User: The target is a Halobacterial output domain-containing protein from Haladaptatus.

Target sequence: MSNEDSPNSDDGDPPKGIQLQYDWSSTEPSTAVVETTAQAANCDHRELSPLYDSIDPDAFDAILARTRTNIDTTTSISFTYAGYSVTVHSTGTIHVAPV

Starting nanobody, numbered sequentially along the chain: QWQLVESGGGLVQAGGSLRLSCTASGFIFRLANMGWYRQTAGNEREWVAFIFPNGNTIYADSVKGRFTISRDNAKNTVYLQMNSLKPEDTAVYYCAALIRRGRRGPGDFPEYWGQGTPVTVSS

The predicted pose of the binder on its target:
């Protein structure tokens, strides 16, 4: 059954988030958001709503690309995308959890 | 000719609140990414908060939970409500606009800056 870890696997606790580590020198943050959310939703990224519905991905990437804001774990960005709470850290960590 | 005019800075005691305003002209405000940076003496500017055209917001960890950015598109104005102020928040606060120019991609978002409004938080 391909839905063994379905978002509705009711084990008595809320569905857990996914946390993945990226290298911003090799992956755009907007791409990482879509990929990580697709993993959390257990679907192909093309099945998710467009990221533009939540944030402008080019503006998002531009803000994060500023070297002056690239300080370790003290910088994070949070928003809702595709029914998930998404948090992006300047260090490369993305956390995605059900809203 | 675009313009960004900040107001609302001043002297406030720790634990207090201030509301900064920035009125914009010369571009289509509702399409702009609006935000605030700040700069302390001897340091580089750091970003503080941004609000996207669709109303979604991002915050630096150092201000999350204490500061709220908002916009009023009818007044071409962005606000920064600063609560629970700390001496570390003392800085010159700059209004900024990121407006897409040309083709898609993060590399063509010139930043436009206001003159800055000083905020001093005393202990």
């Amino acid at each position: 059954m391909s839905n063994e870890d379905s978002p509705n696997s009711d084990d008595g606790d809320p569905p857990k988030g996914i946390q993945l580590q990226y290298d911003w020198s090799s992956t755009e943050p907007s791409t990482a958001v879509v990929e990580t959310t697709a993993q959390a939703a257990n679907c192909d990224h093309r099945e998710l709503s467009p990221l533009y519905d939540s944030i402008d991905p080019d503006a998002f990437d531009a803000i994060l690309a500023r070297t002056r804001t690239n300080i370790d774990t003290t910088t994070s960005i949070s928003f809702t995308y595709a029914g998930y709470s998404v948090t992006v850290h300047s260090t490369g960590t993305i956390h995605v959890a059900p809203v | 000719q675009w313009q960004l005019v900040e107001s609302g800075g001043g002297l406030v005691q720790a634990g207090g609140s201030l509301r900064l305003s920035c009125t914009a002209s010369g571009f289509i405000f509702r399409l702009a990414n609006m935000g605030w940076y700040r700069q302390t003496a001897g340091n580089e500017r750091e970003w503080v908060a941004f609000i996207f055209p669709n109303g979604n917001t991002i915050y630096a960890d150092s201000v999350k939970g204490r500061f709220t950015i908002s916009r009023d598109n009818a007044k071409n104005t962005v606000y920064l409500q600063m609560n629970s102020l700390k001496p570390e928040d003392t800085a010159v606060y700059y209004c900024a606009a990121l407006i897409r120019r040309g083709r898609r991609g993060p590399g063509d978002f010139p930043e436009y800056w206001g003159q800055g409004t000083p905020v001093t938080v005393s202990s």

All structures and effects on binding here are computed estimates, untested by experiment.

Hypothetically, would F to K at position 52 make this binder worse at binding the target or better?

Model: Worse, by prediction. In the starting design, F52 in CDR2 rests against A59 and I63 on a target helix. With lysine, the binder cannot be placed reliably on the target. A flexible, charged chain is probably a poor partner for those nonpolar side chains. The starting design remains the parent, the best so far and the basis for the next substitution.

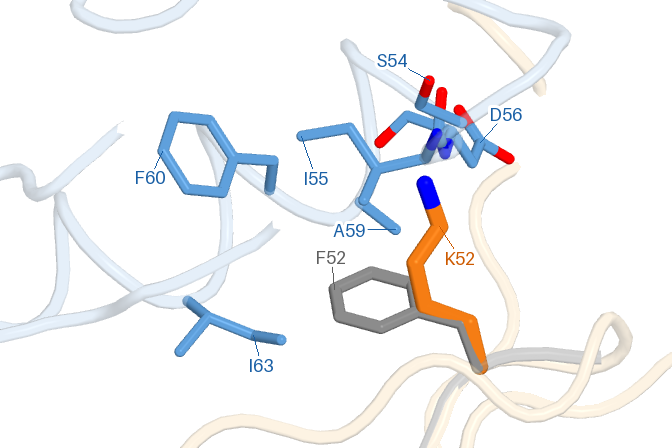
F to K at position 52, laid onto the parent's pose, with the old side chain gray, the new one orange and target residues, including A59 and I63, blue. In every panel, a dashed line is a polar contact in that particular model; the text follows the consensus of the predictions, so the two can differ.

User: Could you say whether F to Y at position 52 is a favourable substitution?

Model: No, it is predicted to be strongly unfavourable. Tyrosine keeps the ring that meets target A59 and I63, yet no dependable binding arrangement emerges. Its only addition is a hydroxyl, which may be too polar or take up too much room here. The parent keeps F52.

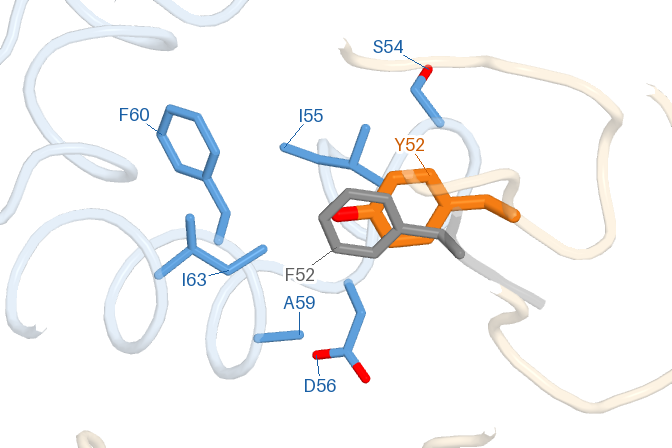
F to Y at position 52, near target I55, D56, A59 and I63.

User: How does N to H at position 33, together with F to Y at position 52, alter recognition of the target?

Model: Predicted recognition worsens. In the parent, N33 in CDR1 and F52 both touch target A59, while this design has no trustworthy pose from which to read new contacts. The setback is smaller than with tyrosine alone, for no evident structural reason. Neither substitution is kept.

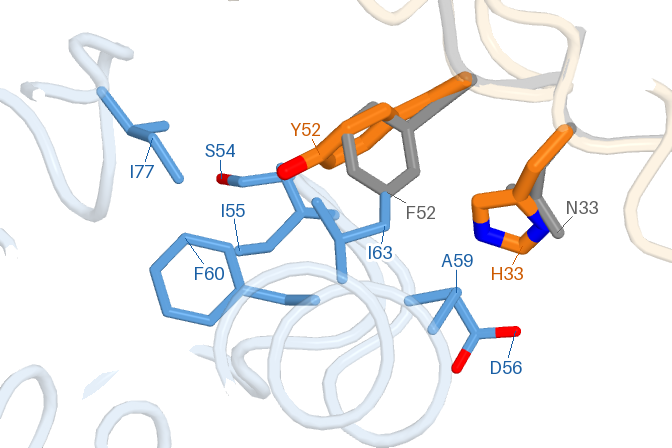
N to H at position 33 and F to Y at position 52, laid onto the parent's pose near target D56, A59 and I63.

User: How does binding shift, if at all, with L to R at position 31 and G to S at position 105?

Model: It shows no real shift in the predictions. Position 31 in CDR1 makes no lasting target contact with either side chain. G105 in CDR3 only grazes target D58, and serine has no consistent partner, so little seems to be at stake. The parent stays as it is.

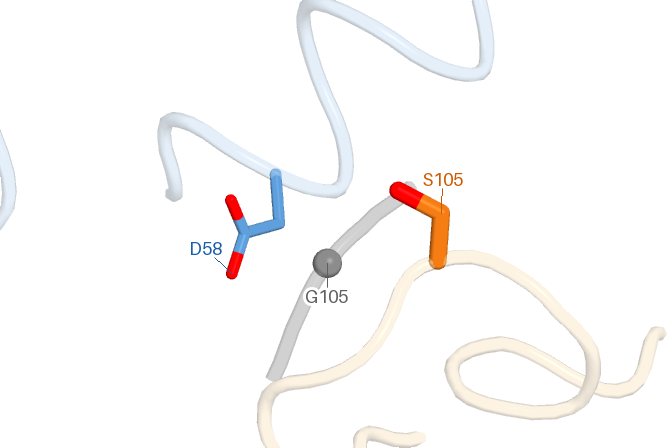
G to S at position 105, with target D58.

User: Would I to W at position 58 plus P to R at position 106 make binding worse or better?

Model: Worse, as modelled. The parent's I58 in CDR2 lies against target I63 and I77, while P106 in CDR3 brushes target D58, D61 and A62. The new design's placement is uncertain. Tryptophan may be too bulky, or losing proline may loosen the loop, but the effects cannot be separated. Both are dropped.

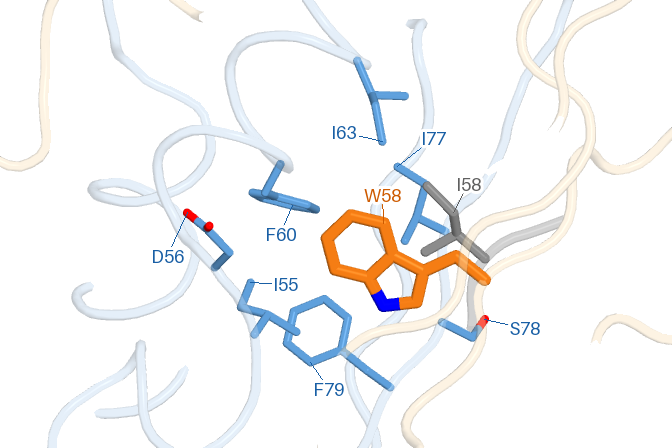
I to W at position 58, among target I63, I77 and F79.

User: Is N to P at position 33 favourable for binding?

Model: It is predicted to be neutral. Proline touches target A59 just as asparagine does, which suggests that another compact side chain can supply this contact in the present parent. N33 stays.

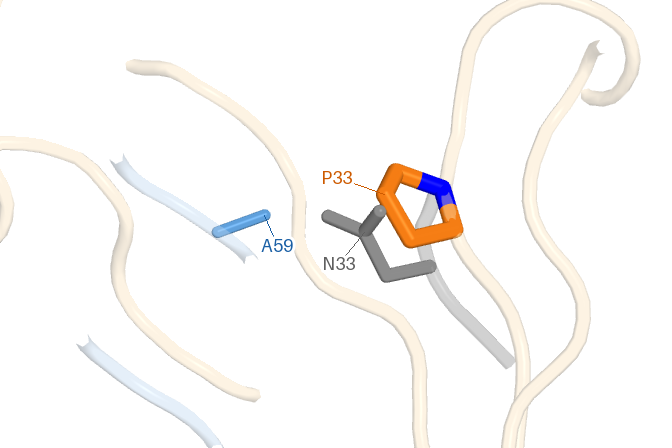
N to P at position 33, beside target A59.

User: How does T to G at position 57 alter recognition?

Model: Modelled recognition is essentially unchanged. T57 in CDR2 skims S78 on a target strand, and glycine skims both S78 and F79. A backbone hydrogen bond also appears from binder F109 to target R66, but it brings no overall gain, and the substitution is not carried forward.

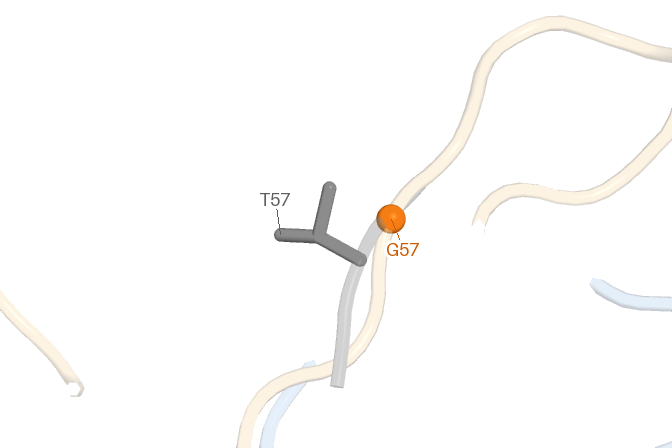
T to G at position 57, with no target residue close enough to draw.

User: Does binding shift with R to G at position 104?

Model: It is expected to stay about level. Neither arginine nor glycine at this CDR3 position holds a steady contact with the target, which probably explains why removing a long, charged side chain matters so little. The parent retains R104.

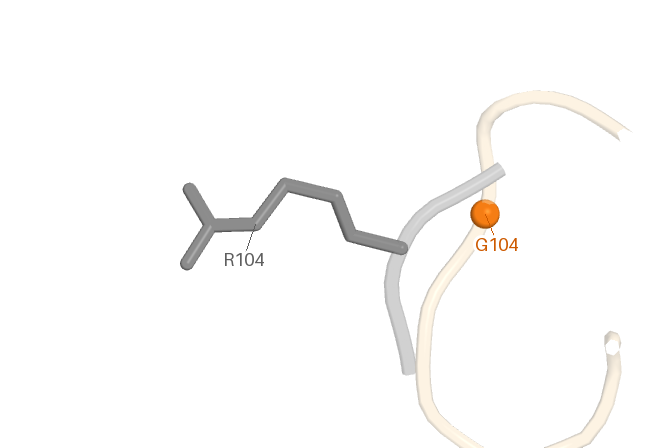
R to G at position 104, with the parent laid onto the new pose and no target residue near enough to draw.

User: Would F to M at position 50 with P to D at position 110 make the binder worse or better?

Model: Better, by prediction. Methionine in CDR2 keeps phenylalanine's contact with target I63, and position 110 in CDR3 has no regular partner before or after. The gains appear elsewhere: binder N33 now touches and hydrogen-bonds to target D56, and framework W113 meets target R66. A flexible methionine may let the surfaces settle together, though this design alone cannot credit either substitution. It becomes the parent, carrying both.

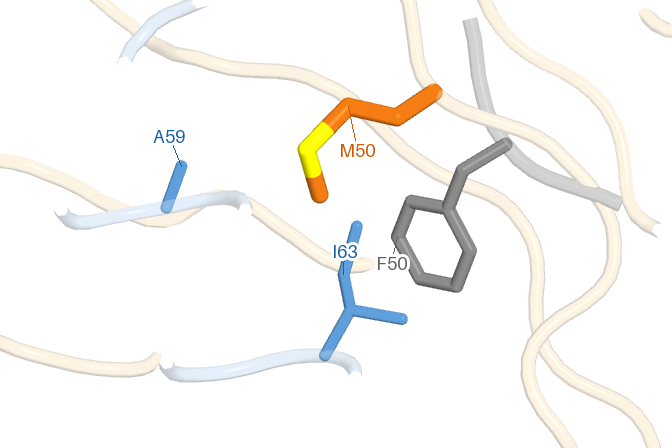
F to M at position 50, beside target A59 and I63.

User: Could you say whether N to H at position 33 is favourable in this parent?

Model: No, the prediction is unfavourable. Histidine preserves the hydrogen bond to target D56 and the packing against D56 and A59. However, binder L98 parts from target A59, and binder W113 from target R66. The larger ring may satisfy its own partners while nudging other residues away from theirs. N33 is retained.

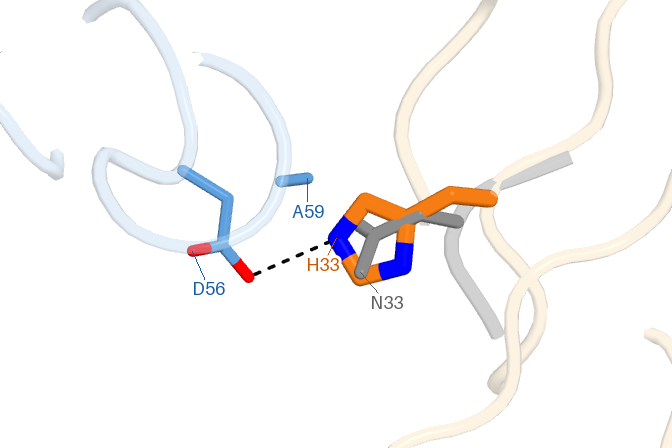
N to H at position 33, with target D56 and A59.

User: How does F to L at position 109 alter the way the binder recognises the target?

Model: Predicted recognition improves. Leucine in CDR3 covers target D58 and A59, as phenylalanine does. Binder R100 trades its packing against target D58 for packing against target Y52, while framework E44 loses touch with target N70. The smaller nonpolar side chain plausibly gives CDR3 room to seat R100 differently. This design is the new parent.

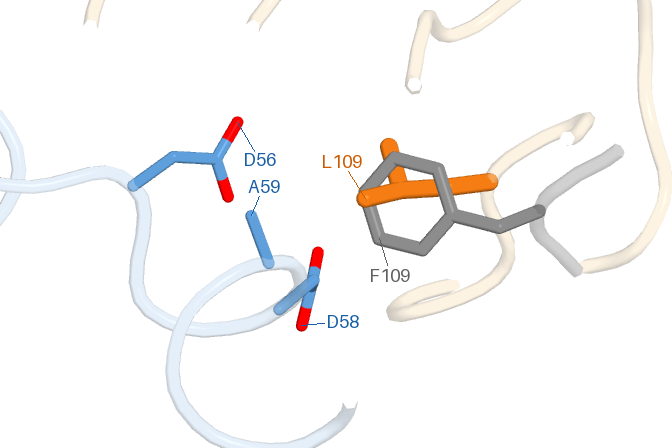
F to L at position 109, near target D56, D58 and A59.

User: How does binding shift, if at all, with F to R at position 52?

Model: It shifts sharply downward in the predictions. In this parent, F52 lies against I55 and D56 in a target loop, and with arginine there is no convincing pose. As with lysine, a positive charge seems unable to replace the nonpolar ring, even with acidic D56 nearby. F52 stays.

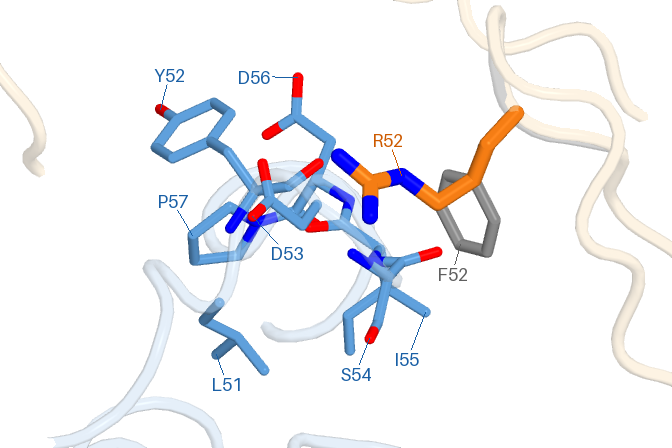
F to R at position 52, laid onto the parent's pose near target Y52, I55 and D56.

User: Would M to F at position 50 make binding worse or better?

Model: Far worse, as computed. Both side chains reach target I63. With phenylalanine, binder L98 also meets I63, but binder R100 no longer lies against target Y52. Because D110 is still present, this reversal isolates position 50 and shows that methionine matters in this parent, perhaps because it adapts to the helix more easily than a rigid ring. M50 is kept.

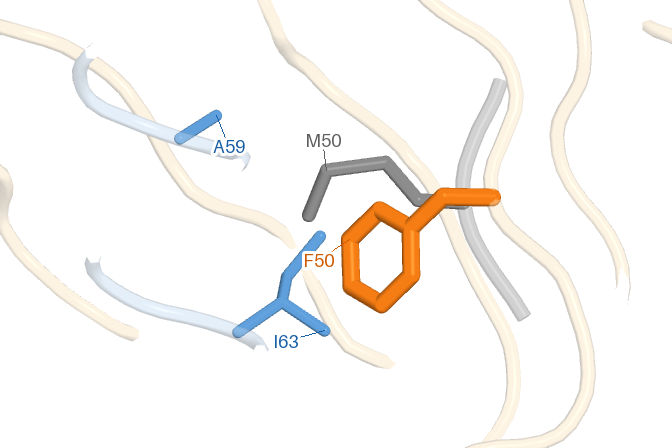
M to F at position 50, beside target A59 and I63.

User: Is N to F at position 33 a favourable substitution?

Model: No, it is expected to be highly unfavourable. Phenylalanine still touches target D56 and A59, but cannot make asparagine's hydrogen bond to D56. Binder L98 also loses target A59, and binder R100 loses both its hydrogen bond and its packing with target Y52. A bulky nonpolar ring appears ill suited beside this carboxylate, and the parent stands.

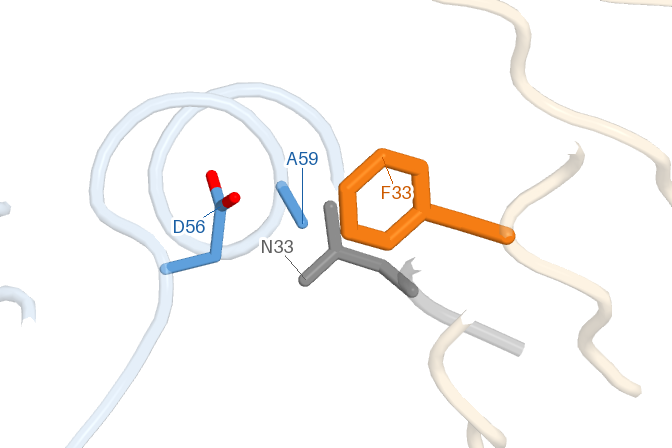
N to F at position 33, with target D56 and A59.

User: What does L to W at position 109 do to recognition?

Model: Modelled recognition worsens greatly. Leucine touches target D58 and A59, whereas tryptophan keeps D58, leaves A59 and stretches along the helix to A62 and R66. Hydrogen bonds vanish from binder N56 to the target S54 backbone and from binder R100 to target Y52, and binder L98 comes off target A59. The large ring probably gains its reach by displacing other contacts. L109 remains.

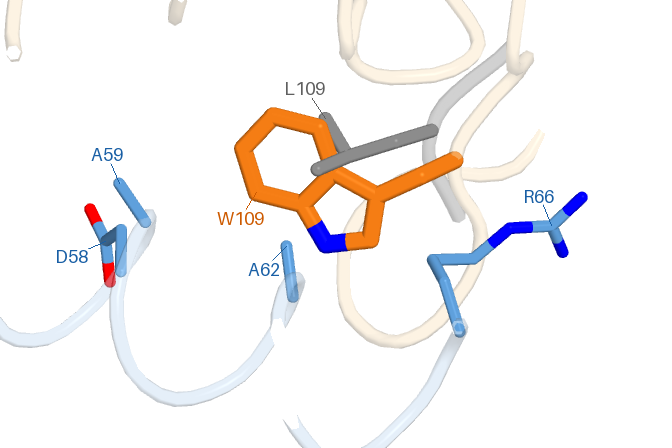
L to W at position 109, with the parent laid onto the new pose near target D58, A59, A62 and R66.

User: Does binding shift with M to F at position 50 combined with R to G at position 104?

Model: Predicted binding shifts downward. Position 50 still meets target I63, position 104 still has no steady partner, and binder R100 gains packing against target D58. Phenylalanine is the likelier cause, since it is harmful alone and the glycine is neutral in an earlier parent. The contacts do not clearly explain why the pair suffers less than phenylalanine alone. Neither is adopted.

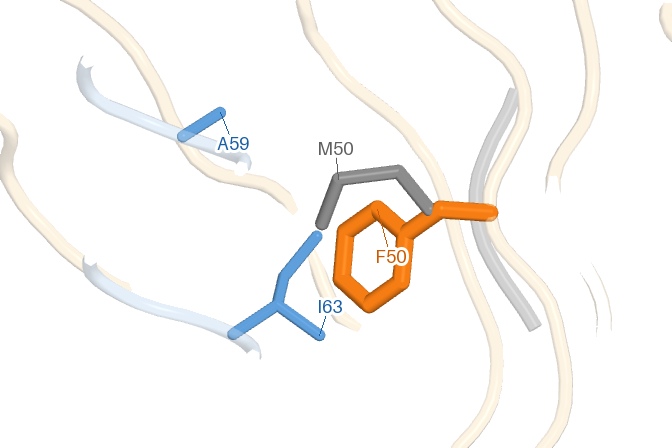
M to F at position 50, shown with target A59 and I63.

User: Hypothetically, would I to D at position 58 make the binder worse or better?

Model: Much worse, according to the predictions. The parent's I58 now sits against I77 and F79 on the target strand, and the aspartate design finds no reliable placement. Burying a charge against these hydrophobic side chains would likely strip away its water without offering a partner. I58 stays.

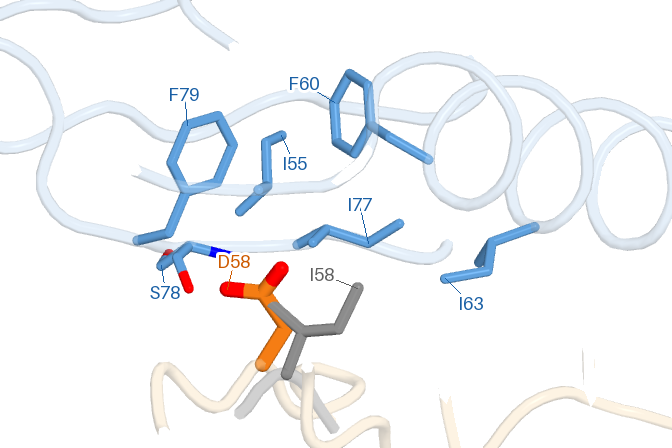
I to D at position 58, among target I63, I77 and F79.

User: Could you say whether F to Y at position 52 is favourable in the current parent?

Model: No, it is predicted to be very unfavourable here too. This time tyrosine visibly keeps phenylalanine's contacts with target I55 and D56, but binder R100 loses its hydrogen bond and packing with the target's own Y52. The added hydroxyl may disturb the fit along this target loop. The parent is unchanged.

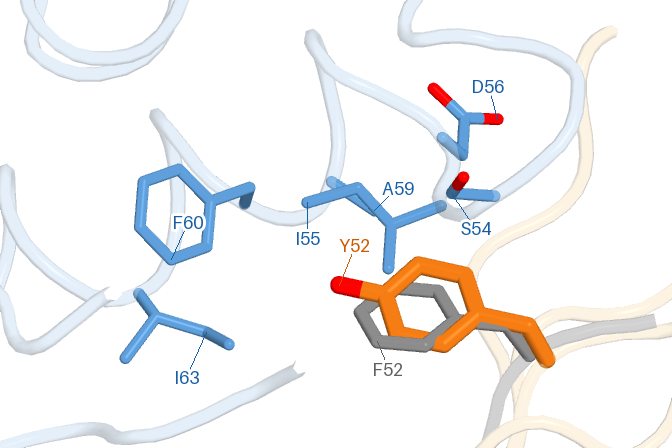
F to Y at position 52, beside target S54, I55 and D56.

User: How does N to Y at position 33 alter recognition?

Model: Computed recognition worsens severely. Tyrosine keeps target A59 but loses D56 altogether. Although binder I58 picks up target I55, binder L98 leaves target A59, and hydrogen bonds disappear from binder N54 to the target D53 backbone and from binder R100 to target Y52. Histidine, phenylalanine and tyrosine all fare poorly here, which points to size as a shared problem. N33 stays.

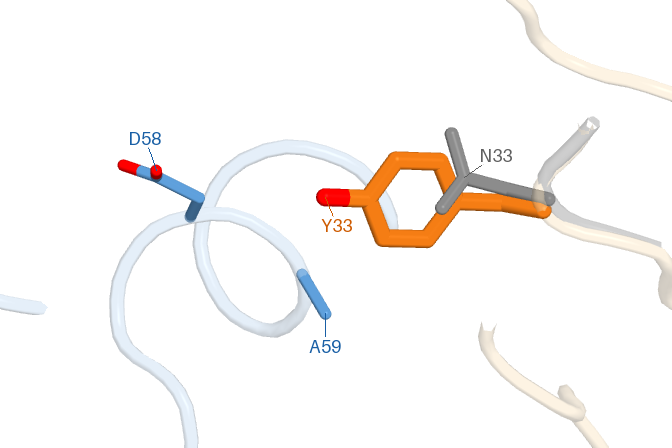
N to Y at position 33, with the parent laid onto the new pose near target D58 and A59.

User: Which design is best overall?

Model: The one carrying F to M at position 50, F to L at position 109 and P to D at position 110. It is predicted to bind far better than the start, with moderate confidence in its modelled interface. The separate contribution of D110 is unknown.

Its sequence: QWQLVESGGGLVQAGGSLRLSCTASGFIFRLANMGWYRQTAGNEREWVAMIFPNGNTIYADSVKGRFTISRDNAKNTVYLQMNSLKPEDTAVYYCAALIRRGRRGPGDLDEYWGQGTPVTVSS

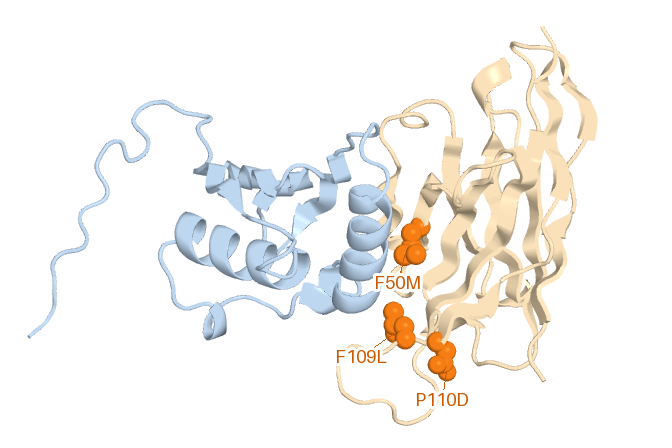
The whole final complex, with the target pale blue, the binder pale orange and side chains that differ from the start as orange spheres.

User: What does this target want from a binder?

Model: The predictions favour closely fitting nonpolar side chains over its hydrophobic patch. Binder M50 and W47 cover target I63, W47 and I58 meet target I77, and I58 also reaches target F79. Binder L98 and L109 sit on target A59, while F52 lies on target I55 and D56.

Around that patch, the favoured design supplies polar partners. A compact N33 hydrogen-bonds to target D56, and binder R100 forms salt bridges with target D56 and D58 while engaging target Y52. Binder N54 and N56 hydrogen-bond to the target backbone around S54, and binder D61 to target S76. Target R66 receives a salt bridge from E111 and packing from Y37 and W113. Of these polar contacts, only position 33 is probed by substitution.

In the binder, the predictions argue against aromatic rings at 33, 50 and 109, a positive charge or an added hydroxyl at 52, and aspartate at 58. They favour side chains that make their own contacts while leaving room for the rest of the interface to make theirs.